Mutating a nanobody against an IrrE N-terminal-like domain-containing protein

Target, an IrrE N-terminal-like domain-containing protein: MNDCIEYLVNLAFTRGISSVLTKELSPDTPSCANAKRRMVVINMNWNHQEEIPFTIAHEIAHILNKDNGVRYYSSNTVRTKTEAAANQTAMDLLLDYCNAYDIPVSNSVAFCEQFGIPTELEYIACLKIKRILTS

Starting nanobody, numbered sequentially along the chain: QLQLVESGGGLVQAGGSMRLSCAASGSIEDYTMGWHRQAPGKQRELVAAIRDDVTRYDDSVKGRFTISRDNTKNTVYLQMNSLKVEDTAVYYCARFDGVDLKKPDYWGQGTQVTVSS

Computed backbone of the complex, before any changes:
Amino acid sequence: MNDCIEYLVNLAFTRGISSVLTKELSPDTPSCANAKRRMVVINMNWNHQEEIPFTIAHEIAHILNKDNGVRYYSSNTVRTKTEAAANQTAMDLLLDYCNAYDIPVSNSVAFCEQFGIPTELEYIACLKIKRILTS
Amino acid sequence: QLQLVESGGGLVQAGGSMRLSCAASGSIEDYTMGWHRQAPGKQRELVAAIRDDVTRYDDSVKGRFTISRDNTKNTVYLQMNSLKVEDTAVYYCARFDGVDLKKPDYWGQGTQVTVSS
Repeated sequence: MNDCIEYLVNLAFTRGISSVLTKELSPDTPSCANAKRRMVVINMNWNHQEEIPFTIAHEIAHILNKDNGVRYYSSNTVRTKTEAAANQTAMDLLLDYCNAYDIPVSNSVAFCEQFGIPTELEYIACLKIKRILTS
Repeated sequence: QLQLVESGGGLVQAGGSMRLSCAASGSIEDYTMGWHRQAPGKQRELVAAIRDDVTRYDDSVKGRFTISRDNTKNTVYLQMNSLKVEDTAVYYCARFDGVDLKKPDYWGQGTQVTVSS
């Protein structure tokens, strides 16, 4: 098991979140989270294996955000805000992994490539990395 | 300082059952608790862990062992069914404060479980 994936699964467990990593699903079936059951189901048979670290972090983030009572501004759609918040939290979890394993993080492009973060989110990664480097 | 005291070990025939208990001197409610075992000549290995209602098991014991907890008694249990000779080991209760389930912050003294054929 990849060190990042193992870290995320252990993190989920220590927060009372069960993780089901399965190869029994079709390559096109998306991973998901169920906040009420505190469970994430991760499709390890996914077509794009490079995306799996961010996918795990993203699904865990959905549950963690519900625990923390994340609030949305009234003018946005609930689904769009929920996904954006999960992306933010997922990046924080991956940066925590990097800190715990002493992995240097100074290049947002490399960070996103390493963990399968979509390129449209690179600007967020850049801001978070700058904040870490200046703290 | 937290103390963990195991009980319930002993000799049992293969196919039999045994229940281990771990009494803690303090609250376990907010912690991951678990059982490790050490067979002769081997390293300690995680057998089972529990956090709230979420459980995890080593593949070799899935379906045969059940971990549970009673927070009001500060006690963790390991119900072991369909025991095999390879389950013979010293079983250690453990508490975990971090993400690494190989590095508990407290260990019990251990209790011997011996499974005879």

All structures were computer models, and the effects on binding were predicted from them rather than measured.

1. With D100N, in CDR3, the nanobody's predicted hold on the target loosened. The mutation removed a negative charge while keeping nearly the same side-chain shape. Neither version could be placed reliably on the target, so no contact explained the loss, and the starting sequence remained the working design.

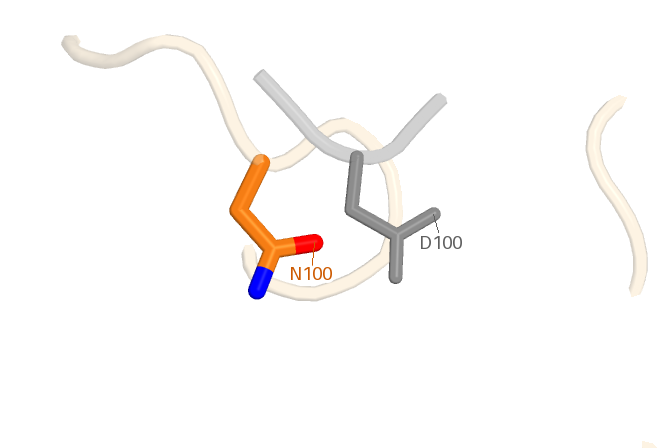
The D100N site, with no target residue near enough to draw; close-ups show the old side chain in gray, the new one in orange and target residues in blue. Each close-up shows one of several predicted models, with close polar atoms joined by dashes; the text follows the consensus of the predictions, so the two can differ.

2. The V54A mutation, in CDR2, reduced predicted affinity for the target. Alanine offers less hydrophobic surface than valine, but the binding geometry was uncertain before and after, so the loss could not be traced to any packing. Val54 was kept.

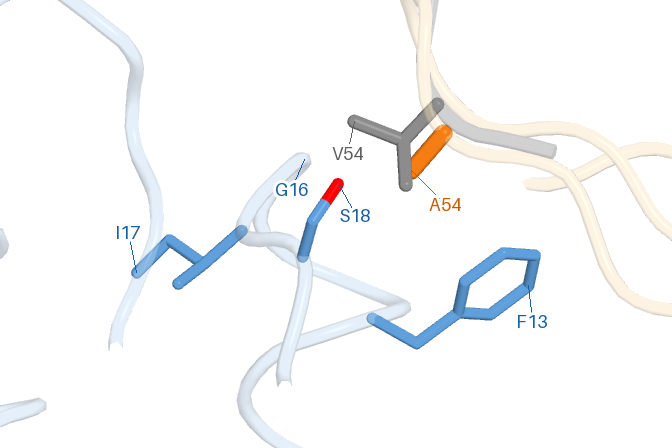
V54A, shown with target residues Phe13, Gly16, Ile17 and Ser18.

3. The V99Y variant was set against the working design, and its modelled binding was inferior. A large aromatic ring replaced a compact, branched side chain in CDR3. The complex remained too poorly defined to show why this hurt, and the mutation was dropped.

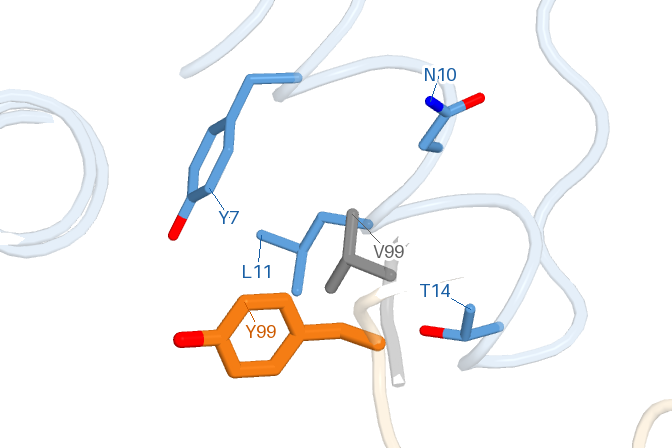
V99Y, shown with target residues Tyr7, Asn10, Leu11 and Thr14.

4. Following R51Q, the complex showed impaired binding in the prediction. This CDR2 position exchanged a long, positively charged side chain for a shorter, neutral amide. Charge or reach might have mattered, but neither model was dependable enough to say. Arg51 stayed in the working design.

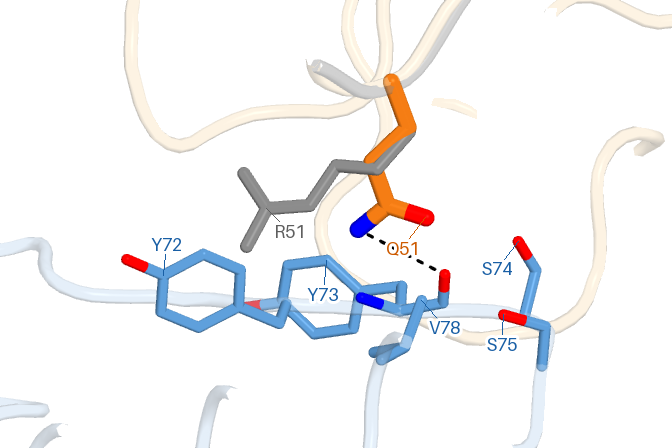
R51Q, with the old binder laid onto the new pose, near target residues Tyr72, Tyr73, Ser74, Ser75 and Val78.

5. The A49Y variant showed poorer predicted binding. It put a bulky phenol where CDR2 had carried only a methyl group. The nanobody still had no well-defined position on the target, leaving the cause open, and Ala49 was retained.

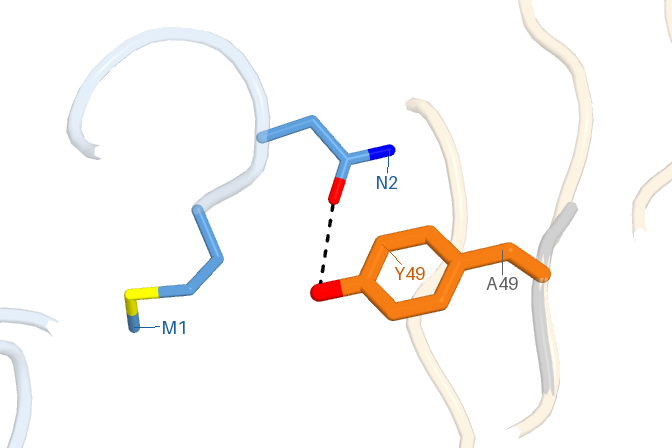
A49Y, with the old binder laid onto the new pose, near target residues Met1 and Asn2.

6. With L101M, the modelled grip on the target weakened. Methionine kept this CDR3 position hydrophobic but replaced a branched side chain with a more flexible one. There were no trustworthy contacts to compare, and the working design kept Leu101.

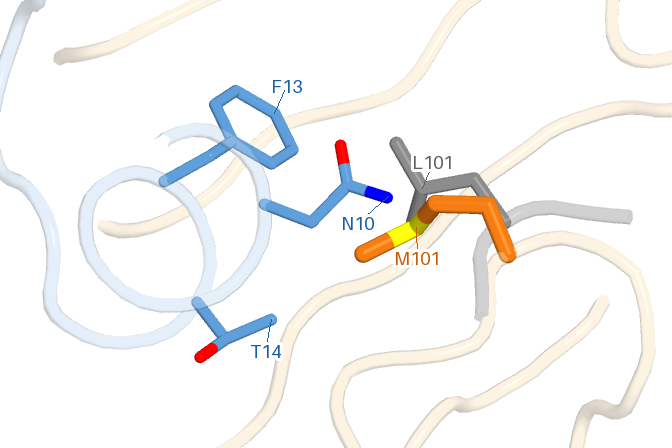
L101M, shown with target residues Asn10, Phe13 and Thr14.

7. The R56L mutation lowered the computed affinity. It removed both a positive charge and a set of hydrogen-bond donors from CDR2. With the placement of both versions in doubt, neither property could be tied to the result. Arg56 was kept.

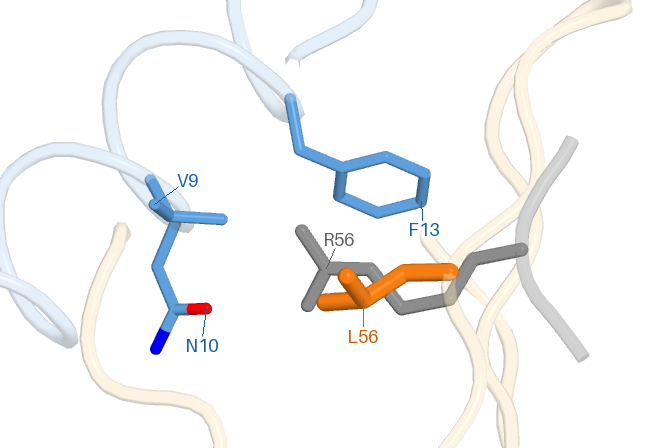
R56L, shown with target residues Val9, Asn10 and Phe13.

8. The V99N variant was compared with the working design and was predicted to bind less well. A polar amide of roughly valine's size thus failed to help this CDR3 position, as tyrosine had in round 3. The arrangement of the complex was again unresolved, and the mutation was discarded.

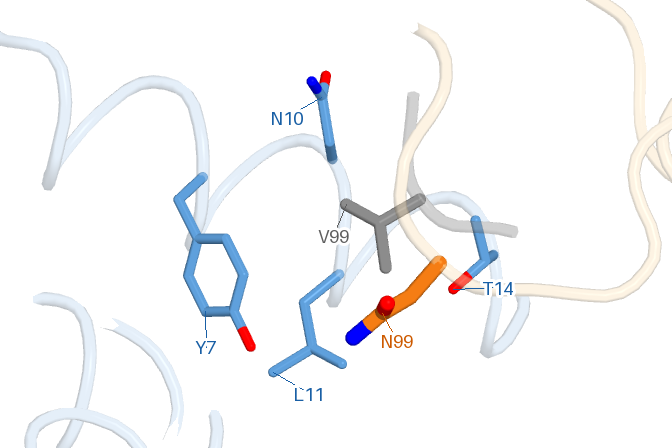
V99N, shown with target residues Tyr7, Asn10, Leu11 and Thr14.

9. Following R51K, the complex showed improved predicted binding. Where the arginine version had no reliable placement, the nanobody now settled with Lys51 against target Phe13 and Thr14. Since neutral glutamine had fared worse here, one inference was that the site suited a positive charge on a slim, flexible chain, whose methylene groups could lie along the phenyl ring and the threonine methyl. R51K entered the working design.

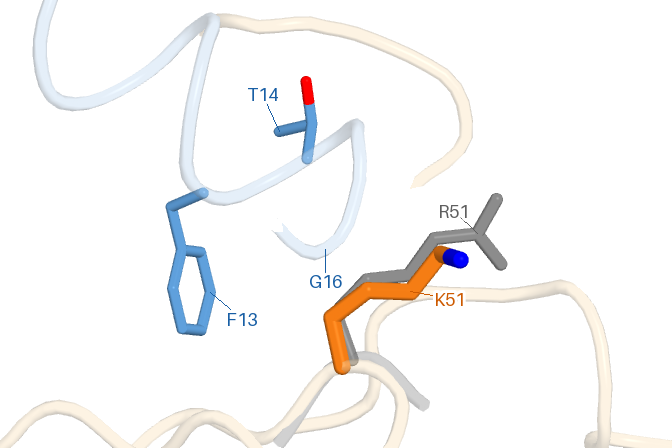
R51K, shown with target residues Phe13, Thr14 and Gly16.

10. The D52T variant showed poorer binding in the model. Asp52, in CDR2, had only grazed target Gly16, yet with threonine the nanobody lost its defined position. So light a contact did not readily explain the result; the aspartate may instead have supported the shape of the loop beside Lys51. Asp52 was retained.

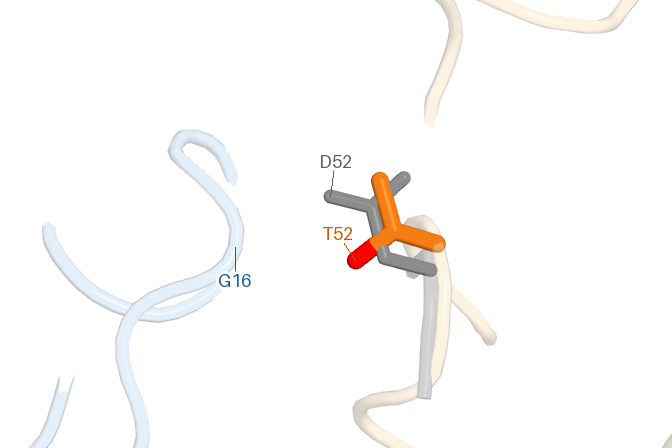
D52T, shown with target residue Gly16.

11. With D100N, now made in the design carrying Lys51, the predicted hold on the target loosened greatly. Asp100 had made no persistent contact with the target, but the asparagine variant could no longer be placed with confidence. The direction agreed with round 1, suggesting a role for the carboxylate in loop conformation or longer-range attraction, though the contacts showed neither. The mutation was rejected.

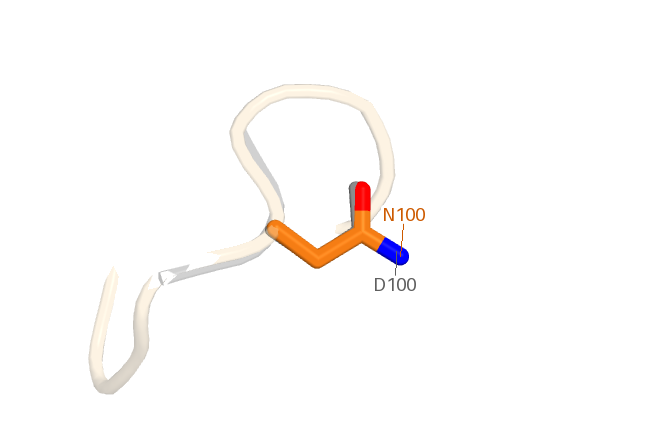
The D100N site, with no target residue close enough to appear.

12. The T32A mutation, in CDR1, enhanced predicted affinity. Thr32 had rested against target Phe13, whereas Ala32 only brushed it. Less contact therefore went with a better outcome, perhaps because the branched threonine had crowded the ring or held a hydroxyl against a nonpolar surface. T32A joined R51K in the working design.

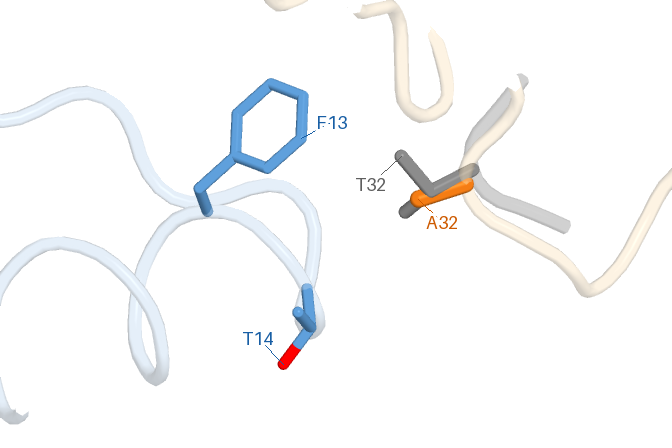
T32A, shown with target residues Phe13 and Thr14.

13. The D53E variant was set against the working design, and its computed binding was about the same. Neither aspartate nor the longer glutamate made a lasting contact with the target from this CDR2 position. That fitted a neutral result for a change that also preserved the charge. The working design kept Asp53.

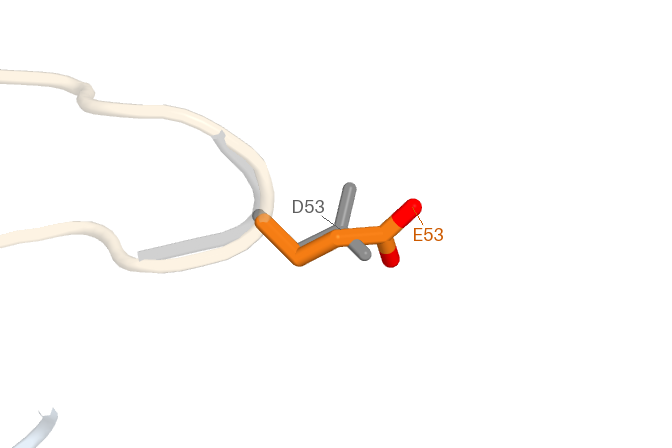
The D53E site, with no target residue within drawing range.

14. Following V99G, the complex showed greatly improved predicted binding. Val99 had pressed against Tyr7, Asn10 and Leu11 on a target helix, and Gly99 only skimmed the same residues. Elsewhere, nanobody Ala32 gained packing against target Thr14, and Lys51 extended its contacts to target Arg15 and Gly16. In exchange, nanobody Val54 lost its packing against target Gly16, as did Leu101 against target Phe13. Removing the side chain plausibly let CDR3 bend or approach the helix differently, reseating the other loops. A need for room would also fit the earlier losses with tyrosine and asparagine. V99G was carried forward.

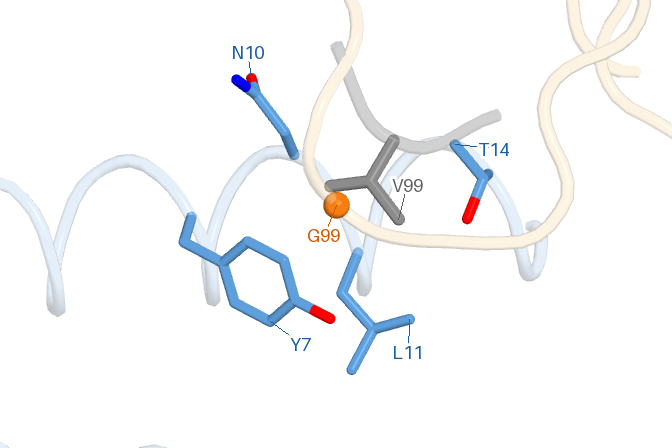
V99G, shown with target residues Tyr7, Asn10, Leu11 and Thr14.

15. The G99Y variant showed far poorer predicted binding. In place of glycine's light contacts, Tyr99 lay against target Tyr7 and Ala100, and nanobody Val54 picked up target Gly16 and Ser18. However, nanobody Ala32 lost its packing against target Thr14, and target Arg15 lost both its contact with Lys51 and a backbone hydrogen bond with nanobody Asp97. The ring appeared to shift the nanobody out of its favored seating, at a cost the new contacts did not repay. Gly99 was kept.

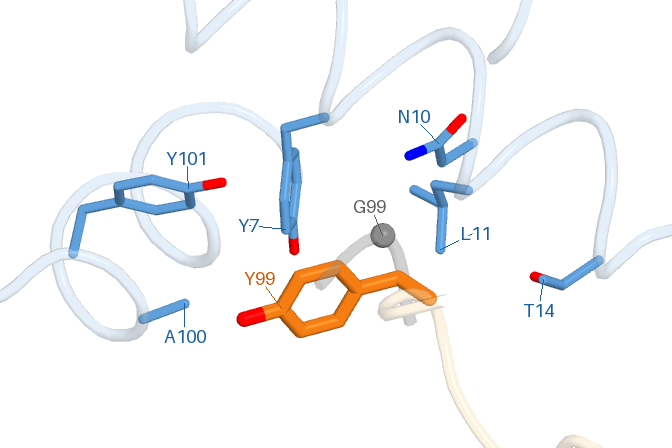
G99Y, shown with target residues Tyr7, Asn10, Leu11, Thr14, Ala100 and Tyr101.

The best design overall was T32A/R51K/V99G, which had a confidently modelled interface and was predicted to bind far better than the starting nanobody: QLQLVESGGGLVQAGGSMRLSCAASGSIEDYAMGWHRQAPGKQRELVAAIKDDVTRYDDSVKGRFTISRDNTKNTVYLQMNSLKVEDTAVYYCARFDGGDLKKPDYWGQGTQVTVSS

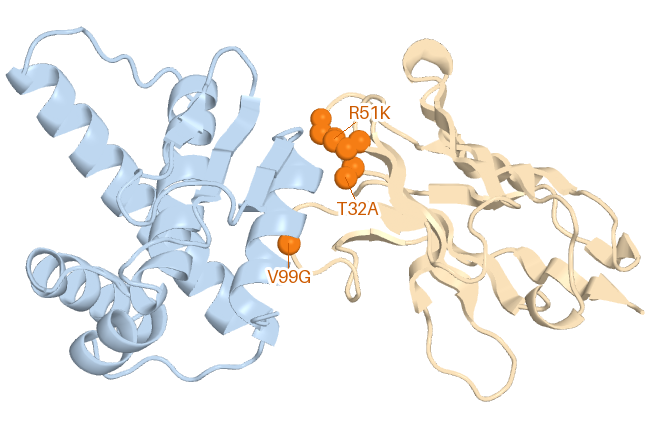
The final complex, with the target in pale blue, the nanobody in pale orange and the T32A/R51K/V99G changes as orange spheres.

For this target, the predictions favored a binder fitted around the helical stretch from Tyr7 to Arg15 and the loop residue Gly16. Target Phe13 was the hub for CDR2, meeting the small Ala49, the hydrophobic Val54 and the long, positively charged Lys51 and Arg56. Lys51 also lay along target Thr14, Arg15 and Gly16, and was preferred to arginine or glutamine, while Arg56 formed a hydrogen bond with target Asn10. In CDR3, Asp97 and Gly98 made backbone hydrogen bonds with target Arg15 and Thr14, respectively. Asp100 rested against target Tyr7, and Leu101 against target Asn10.

The predictions also favored leaving room at two nanobody positions, with alanine at 32, beside target Thr14, and above all glycine at 99. They disfavored larger residues at 99, asparagine in place of Asp100 and threonine in place of Asp52, while either acidic residue served at 53. Tyrosine at 49, alanine at 54, leucine at 56 and methionine at 101 were disfavored too, although these were tried only before the nanobody had a defined position. Overall, the models preferred side chains that let all three loops meet the helix together, even where that meant less contact at the mutated position.